# Substitutions in a minibinder against a MarR family regulator

The target is a MarR family transcriptional regulator from Bacillota.

Target sequence: MRCLDNSIGKWISILHRYAKCYIDRELKTYNIGSGQFIFLVLLFKKDGINQEDISKIINIDKGTTARALKKLEKEGYIKRQIDPDDKRAYKVYITEKALSIKSKIFNVLKKWTDILSSDFTEEEKELALKLLQKMSQNASNYIKKNYK

Starting binder sequence: SDEKVSKQDQDFMDFLSNELKKLVKIIKALRKKLKEGEGDEEDVEDDLADAEEEAGEVAWDFFGNFADQLNLNDPFLKEILKKFLKLYKKVLQ

A model of the two together, with the target as the first chain:
Amino acid sequence: MRCLDNSIGKWISILHRYAKCYIDRELKTYNIGSGQFIFLVLLFKKDGINQEDISKIINIDKGTTARALKKLEKEGYIKRQIDPDDKRAYKVYITEKALSIKSKIFNVLKKWTDILSSDFTEEEKELALKLLQKMSQNASNYIKKNYK
Amino acid sequence: SDEKVSKQDQDFMDFLSNELKKLVKIIKALRKKLKEGEGDEEDVEDDLADAEEEAGEVAWDFFGNFADQLNLNDPFLKEILKKFLKLYKKVLQ
């Protein structure tokens, strides 16, 4: 009865669920939830990106993407403009309000890493990060090869 | 067999149950707003869709991660399963 205990996927699912709770609580005063958080992090790196490309990069369906961006726009963290070169597409831009909280957004991620690794040695933390990055690359390679 | 749910799994089951309970409260409040016409209808509908989707993900985490334990003769498991199913039934109504 230990098949799922040896599953890397079980433990990733558990950690993901706890992370969502943590992010929701840490960003509540900004009216940003875990459902919007990842979009801001992406946009700090790729401002002016097409909305459909956001959905593809994050691998979240278009309806969920649209609702998350609408909430961020309503709160003043992003603005959307029709792409002049493709009238069916929106380009998504961060605002000065979002920039004013950028350090808080990234500190949430840094603090979460510190919490998860609080009783690790430095070597254990480095190994955990290396193995997680390797798993991410393996998953990316498999998906690209087998599912287009 | 006498196999019991581990403490770590018990903690996560409790966590998921508490998250679902919070979502049920949110969903009920949003459904009331729609019935009474309170707030912007599109915004309330969007929030309701998000809350219902999140509740489904919580249920997926519960049943997907613990499928291999659901038949254990463990009083903790029997009680948390009953509580969880009762809560999720409220999401579906």
């Amino acid at each position: 009865m230990r098949c799922l205990d040896n599953s890397i996927g079980k433990w990733i699912s558990i950690l993901h669920r706890y992370a969502k709770c943590y992010i929701d609580r840490e960003l509540k005063t900004y009216n940003i939830g875990s459902g919007q958080f990842i979009f801001l992090v992406l946009l700090f790196k790729k401002d002016g990106i097409n909305q459909e490309d956001i959905s593809k990069i994050i691998n979240i369906d278009k309806g969920t993407t649209a609702r998350a961006l609408k909430k961020l726009e309503k709160e003043g963290y992003i603005k959307r403009q029709i792409d002049p070169d493709d009238k069916r597409a929106y380009k998504v831009y961060i605002t000065e309000k979002a920039l004013s909280i950028k350090s808080k957004i990234f500190n949430v991620l840094k603090k979460w890493t510190d919490i998860l690794s609080s009783d690790f040695t430095e070597e254990e933390k480095e190994l955990a990060l290396k193995l997680l990055q390797k798993m991410s690359q393996n998953a990316s390679n498999y998906i690209k090869k087998n599912y287009k | 067999s006498d196999e019991k749910v581990s403490k770590q799994d018990q903690d996560f089951m409790d966590f998921l149950s508490n998250e679902l309970k919070k979502l049920v409260k949110i969903i009920k409040a949003l459904r009331k707003k729609l019935k009474e016409g309170e707030g912007d209808e599109e915004d309330v509908e969007d929030d309701l869709a998000d809350a219902e989707e999140e509740a489904g993900e919580v249920a997926w985490d519960f049943f997907g991660n613990f499928a291999d334990q659901l038949n254990l003769n463990d009083p903790f498991l029997k009680e948390i399963l009953k509580k969880f199913l009762k809560l999720y039934k409220k999401v579906l109504q």

All structures and binding effects described here are model predictions, and experiments might show something different.

## 1. K22Q and Q69Y

Once K22Q and Q69Y are introduced, the binder is predicted to hold the target about as before. In helix 1, Q22 removes a positive charge lying near target R25 and makes no lasting contact. In helix 2, Q69 only grazes target K10, whereas Y69 rests against target R2. Binder N65 meanwhile loses its packing on K10, so small gains and losses may cancel. The starting design remains the template, the best design so far.

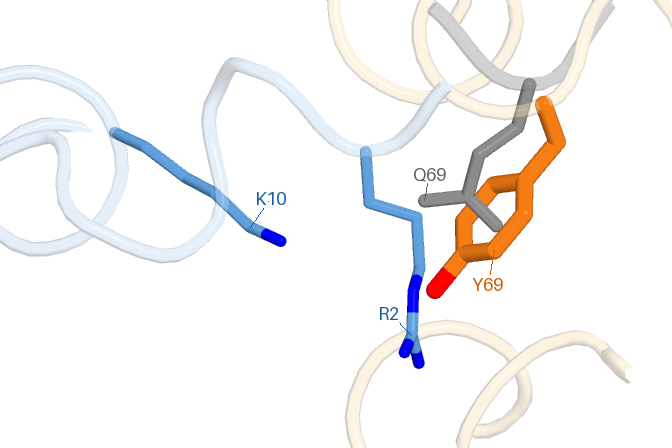
Q69Y is shown with the old side chain in gray, the new one in orange and target residues R2 and K10 in blue. Each close-up shows one of several predicted models, with close polar atoms joined by dashes; some don't hold up in repeat predictions, and the text doesn't count them.

## 2. E19N and G64I

With E19N and G64I, interaction with the target is expected to be essentially unaffected. Neutral N19 gives up the salt bridge between E19 of helix 1 and target R25, which suggests that this pairing contributes little. In helix 2, I64 merely brushes target L4, as the glycine does, despite its added bulk. Neither substitution is kept.

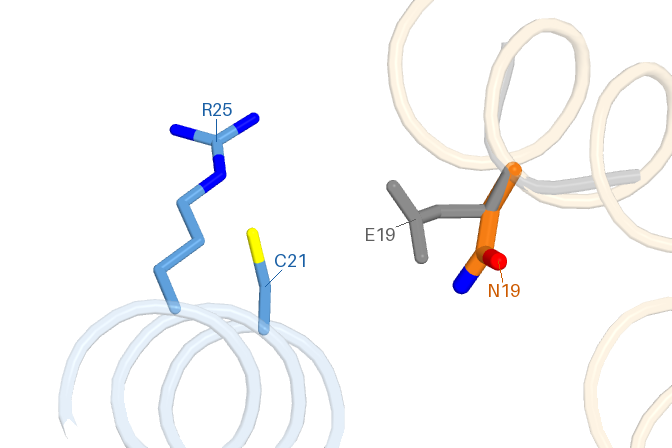
E19N is shown with target residues C21 and R25.

## 3. S17L and D68H

With S17L and D68H, computed binding comes out about equal to that of the template. Binder position 17, in helix 1, has no stable partner on the target as either serine or leucine. In helix 2, H68 loses the contact that D68 makes with target L4, at no evident cost. The template is unchanged.

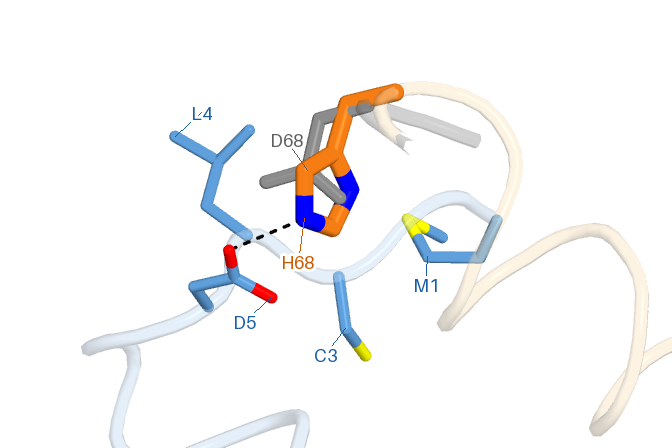
D68H is shown with target residues M1, C3, L4 and D5.

## 4. F12N and D68H

When D68H is paired with F12N, the modelled binder holds the target much as before. F12 of helix 1 lies against target I14, R17 and Y18; the smaller, polar N12 retains I14 and hydrogen-bonds to Y18, while binder L16 also reaches I14. This time H68 lies against target S7 and K10 and hydrogen-bonds to S7. These contacts may compensate for the missing ring, but the mutant is not retained.

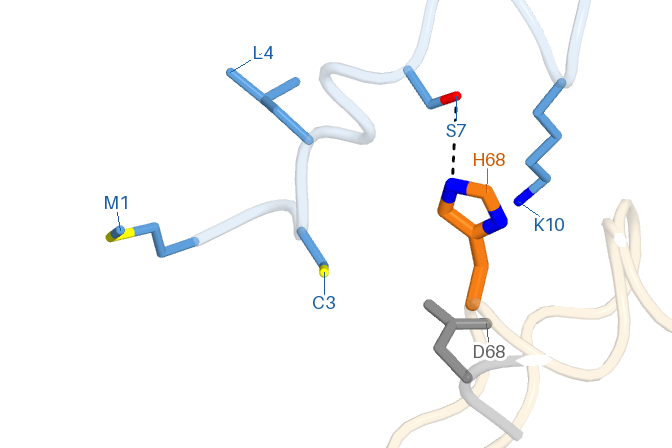
D68H is shown with target residues M1, C3, L4, S7 and K10.

## 5. E57Q

Under E57Q, the predicted interaction is little affected. E57 of helix 2 forms salt bridges with target R17 and K20 and a backbone hydrogen bond with R17, whereas Q57 offers only a hydrogen bond to K20. The charge seems dispensable, perhaps because binder E54 and D61 already pair with this basic patch. The template keeps E57.

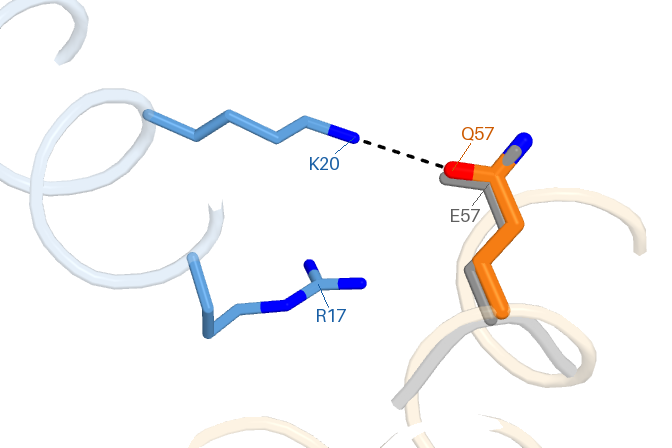
E57Q is shown with target residues R17 and K20.

## 6. A49I and W60S

With A49I and W60S, both in helix 2, predicted binding comes out stronger than for the template. Like the alanine, I49 sits against target R67, and its larger side chain may cover more of the arginine's aliphatic stem. Neither W60 nor S60 engages the target steadily, although removing a bulky ring could act indirectly. The gain survives the loss of the salt bridge from binder E57 to target K20, and cannot be assigned to either substitution alone. This mutant becomes the template.

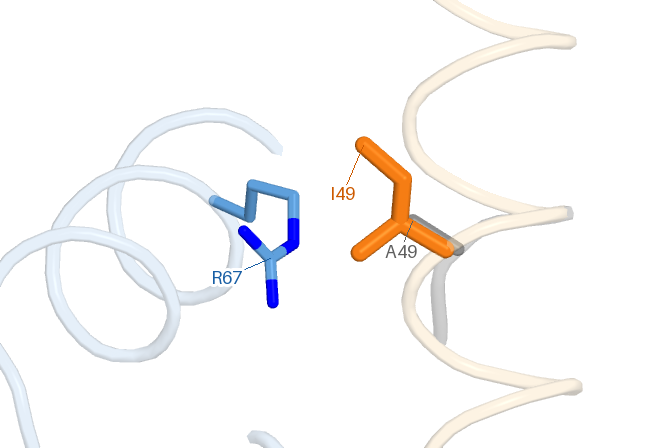
A49I is shown with target residue R67.

## 7. E53D and E54D

Once E53D and E54D are made, the binder is expected to bind about as tightly as the template. Both shorten an acidic side chain of helix 2 by one methylene group. D53 preserves the salt bridge with target R67, but D54 loses those with target R17 and K20 and only skims the lysine. Reach thus appears to decide which pairs form, although this loss is tolerated. The glutamates stay.

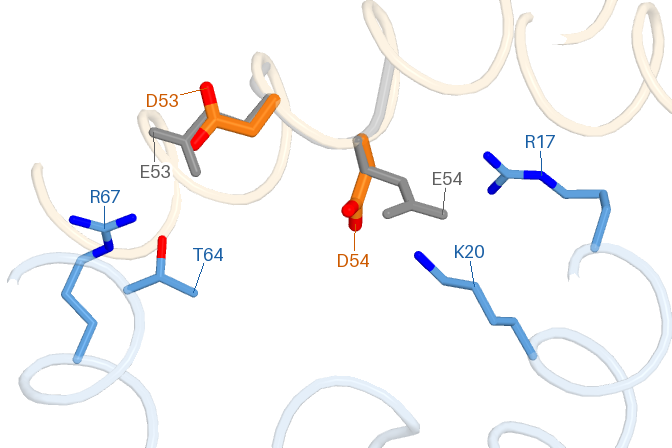
E54D and E53D are shown with target residues R17, K20, T64 and R67.

## 8. F12Y and F15I

Under F12Y and F15I, interaction with the target is predicted to be disfavoured. In the template, these helix 1 phenylalanines together cover target I14, R17, Y18 and C21. Y12 keeps I14 and R17 but loses Y18, while I15 keeps Y18 but loses R17 and C21. Binder E57 also loses its salt bridge with R17, and binder D61 its hydrogen bond to target S13. Reduced packing without polar compensation is a plausible cause, though the two substitutions cannot be separated. Both are discarded.

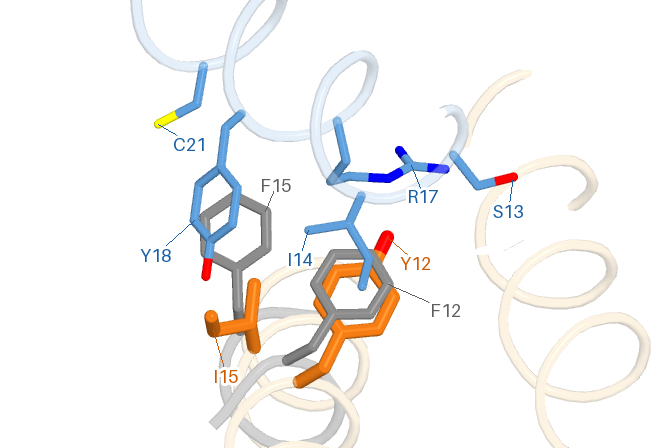
F12Y and F15I are shown with target residues S13, I14, R17, Y18 and C21.

## 9. L16M and D68N

With L16M and D68N, modelled binding comes out level with the template. M16 of helix 1 leans on target R17 just as leucine does, consistent with an exchange between similar hydrophobic residues. N68 stays against target L4 but lacks the aspartate's hydrogen bond to its backbone, and binder N65 releases target K10 and S13. These contacts appear to matter little here, and the template stands.

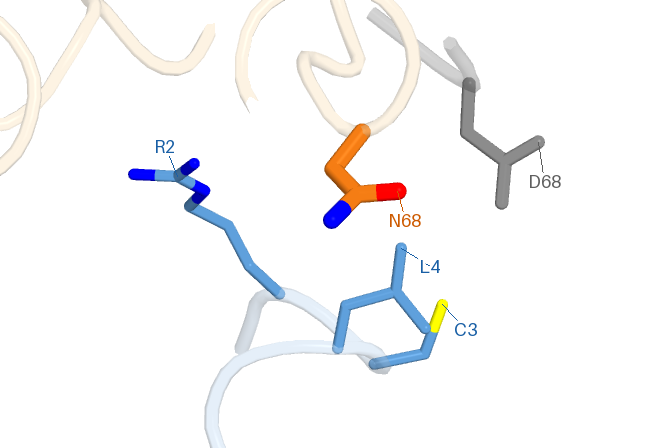
D68N is shown with target residues R2, C3 and L4.

## 10. L16T and E54F

Once L16T and E54F are introduced, predicted affinity stays about where it was. The shorter T16 makes only glancing contact with target R17. F54 trades the salt bridges with target R17 and K20 for packing against K20, and binder F66 gains contact with target K10. The substitutions could be individually neutral or could offset each other, and the pair is not kept.

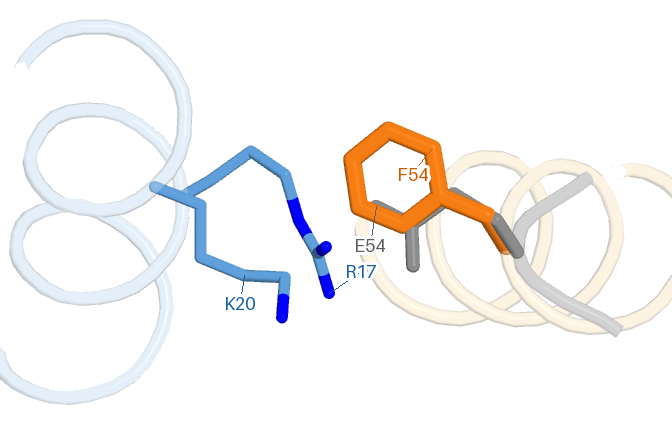
E54F is shown with target residues R17 and K20.

## 11. L16T

Under L16T alone, the computed interaction is favoured. T16 rests on target R17, as L16 does, while binder D61 and N65 lose their hydrogen bonds to target S13 and N65 leaves target K10. These contacts do not explain the gain, although a small polar residue may suit the arginine's surroundings. Comparison with the previous mutant suggests that E54F cancels the benefit. L16T joins the template.

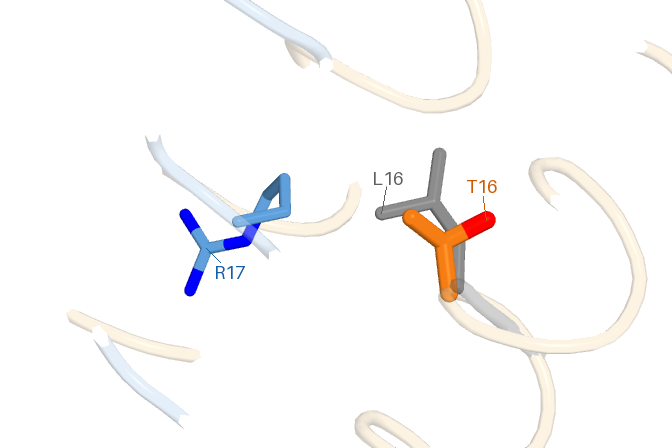
L16T is shown with target residue R17.

## 12. E79D

With E79D, predicted binding comes out about equal to that of the template. The position lies in helix 3, where neither acid makes a persistent contact with the target. Little effect is expected from a change that preserves charge away from the interface, and E79 is retained.

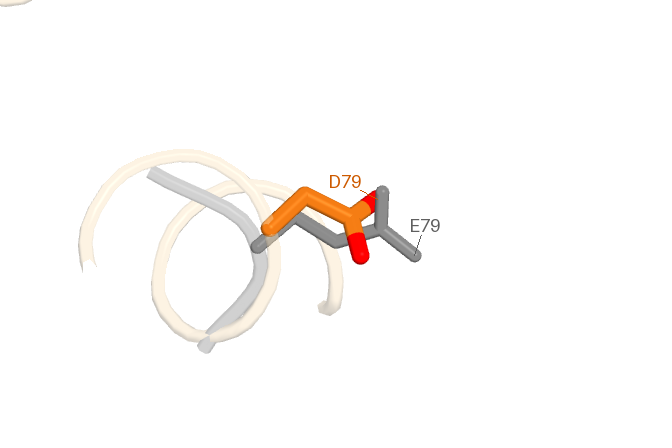
E79D is shown with no target residue near enough to be drawn.

## 13. F15D and I49T

Once F15D and I49T are in place, the binder is modelled to hold the target much as before. D15 gives up the ring's contacts with target R17 and C21, but stays against target Y18 and hydrogen-bonds to it. T49, branched like isoleucine, still meets target R67. Binder F12 exchanges target R17 for W11, and binder N65 recovers target K10 and S13. As with F12N, new contacts may make up for a lost phenylalanine. The template does not change.

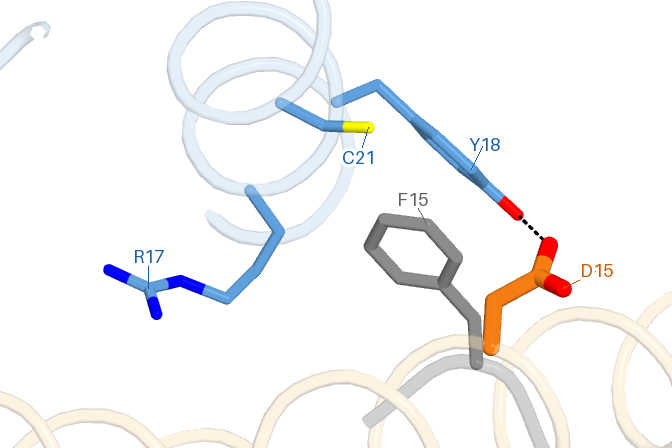
F15D is shown with target residues R17, Y18 and C21.

## 14. Q8L and E45R

Under Q8L and E45R, interaction with the target is predicted to be favoured. Position 8 of helix 1 lies against target W11 before and after, and leucine offers the indole ring a more hydrophobic partner than glutamine. Position 45 of helix 2 has no sustained target contact with either charge. Q8L is therefore the easier explanation, but no mutant isolates it. Both substitutions pass into the template.

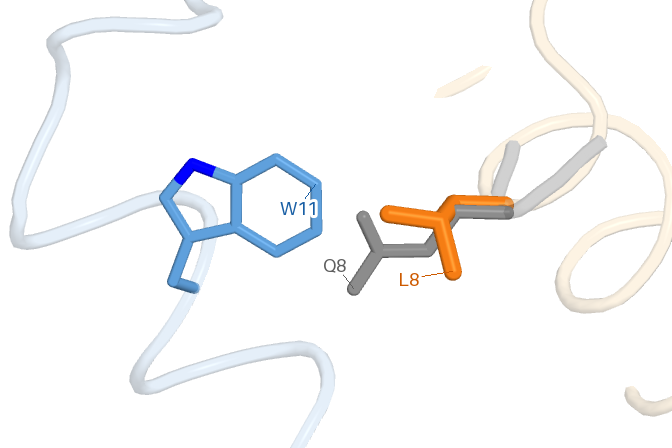
Q8L is shown with target residue W11.

## 15. E19F and V58W

With E19F and V58W, computed binding comes out weaker than for the template. Binder position 19 stays peripheral, grazing target C21 as glutamate and target D24 as phenylalanine. In helix 2, W58 presses against target R17, which valine hardly reaches. Binder E54 loses its salt bridges with target R17 and K20, and binder E57 switches from K20 to R17. The bulky indole may disturb this charged network, outweighing renewed contacts with target K10 and S13, although E19F could contribute. The mutant is set aside.

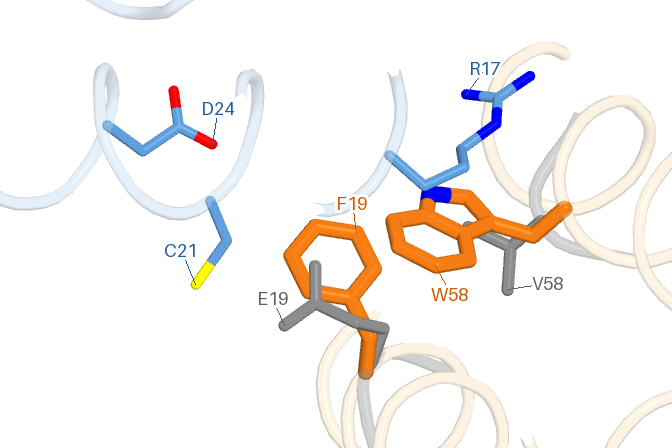
E19F and V58W are shown with target residues R17, C21 and D24.

## 16. F15Y and D46Y

Once F15Y and D46Y are introduced, the binder is predicted to bind far more loosely. Y15 preserves the phenylalanine's contacts with target R17, Y18 and C21. In helix 2, Y46 lies against target R67 and K70 but cannot form the aspartate's salt bridge with K70. Replacing a compact acid with a large neutral ring on this basic surface may be costly, as may accommodating the hydroxyl of Y15. Their shares are unresolved, and neither is kept.

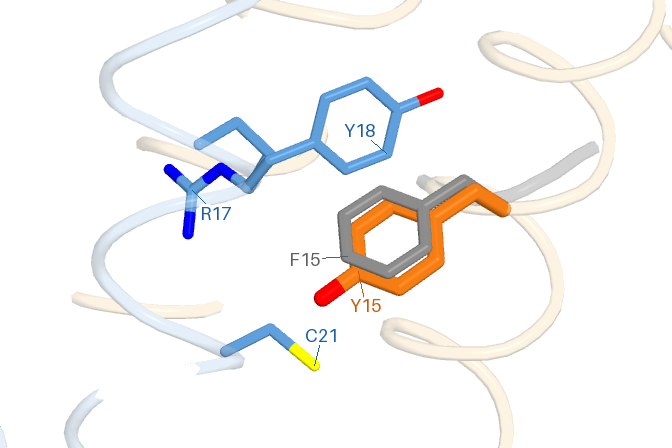
F15Y is shown with target residues R17, Y18 and C21.

## 17. D11K and D68N

Under D11K and D68N, the modelled interaction is disfavoured. Position 11 of helix 1 only brushes target Y18 in either form. N68 remains against target L4 but loses the hydrogen bond to its backbone and a salt bridge with target K10. D68N is tolerated alongside L16M, in a template lacking that bridge, so the penalty may reflect the lost bridge, the added positive charge of K11 near a basic target, or both. The template is retained.

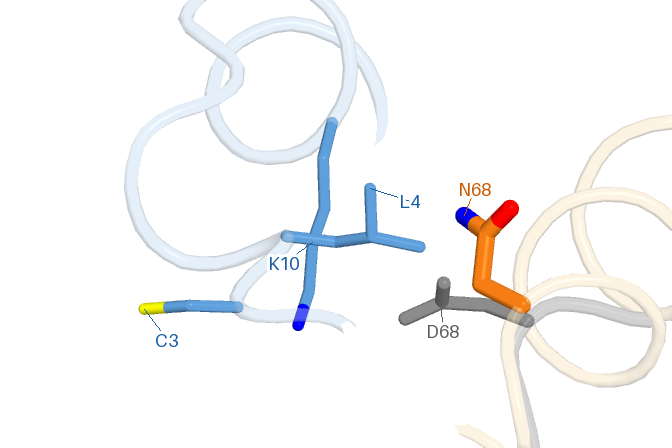
D68N is shown with target residues C3, L4 and K10.

## The final design and the target's preferences

The best design is mutant 14, which carries Q8L, L16T, E45R, A49I and W60S. It is predicted to bind far better than the starting design, and its interface is modelled with confidence.

Final binder sequence: SDEKVSKLDQDFMDFTSNELKKLVKIIKALRKKLKEGEGDEEDVRDDLIDAEEEAGEVASDFFGNFADQLNLNDPFLKEILKKFLKLYKKVLQ

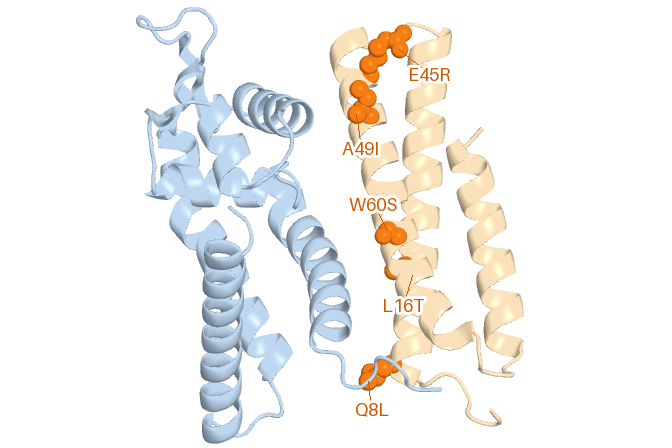
The final complex is shown with the target in pale blue, the binder in pale orange and the side chains that differ from the start as orange spheres.

On helix 1, the predictions favour a hydrophobic face, with L8 against target W11, and F12 and F15 over target I14, R17, Y18 and C21. Either ring can give way to a polar residue that hydrogen-bonds to Y18, at least in the pairs examined, but without gain. At binder position 16, threonine is preferred to leucine beside R17, the only improvement traced to a single substitution.

On helix 2, they favour acidic side chains facing the target's basic residues. Binder E42, D43, D46, D47, D50 and E53 pair with the target patch of R67, K70, K71 and K74, while the branched I49 lies against R67. Binder E54, E57 and D61 engage target R17 and K20, and binder D68 joins D9 of helix 1 at target K10. Several of these acids are untested, and some individual salt bridges are dispensable.

The changes to avoid are inferred from double mutants. The predictions weigh against thinning the aromatic packing of helix 1 without compensation, crowding target R17 with a large ring at position 58, placing tyrosines at positions 15 and 46 together, and removing the negative charges at positions 11 and 68 together.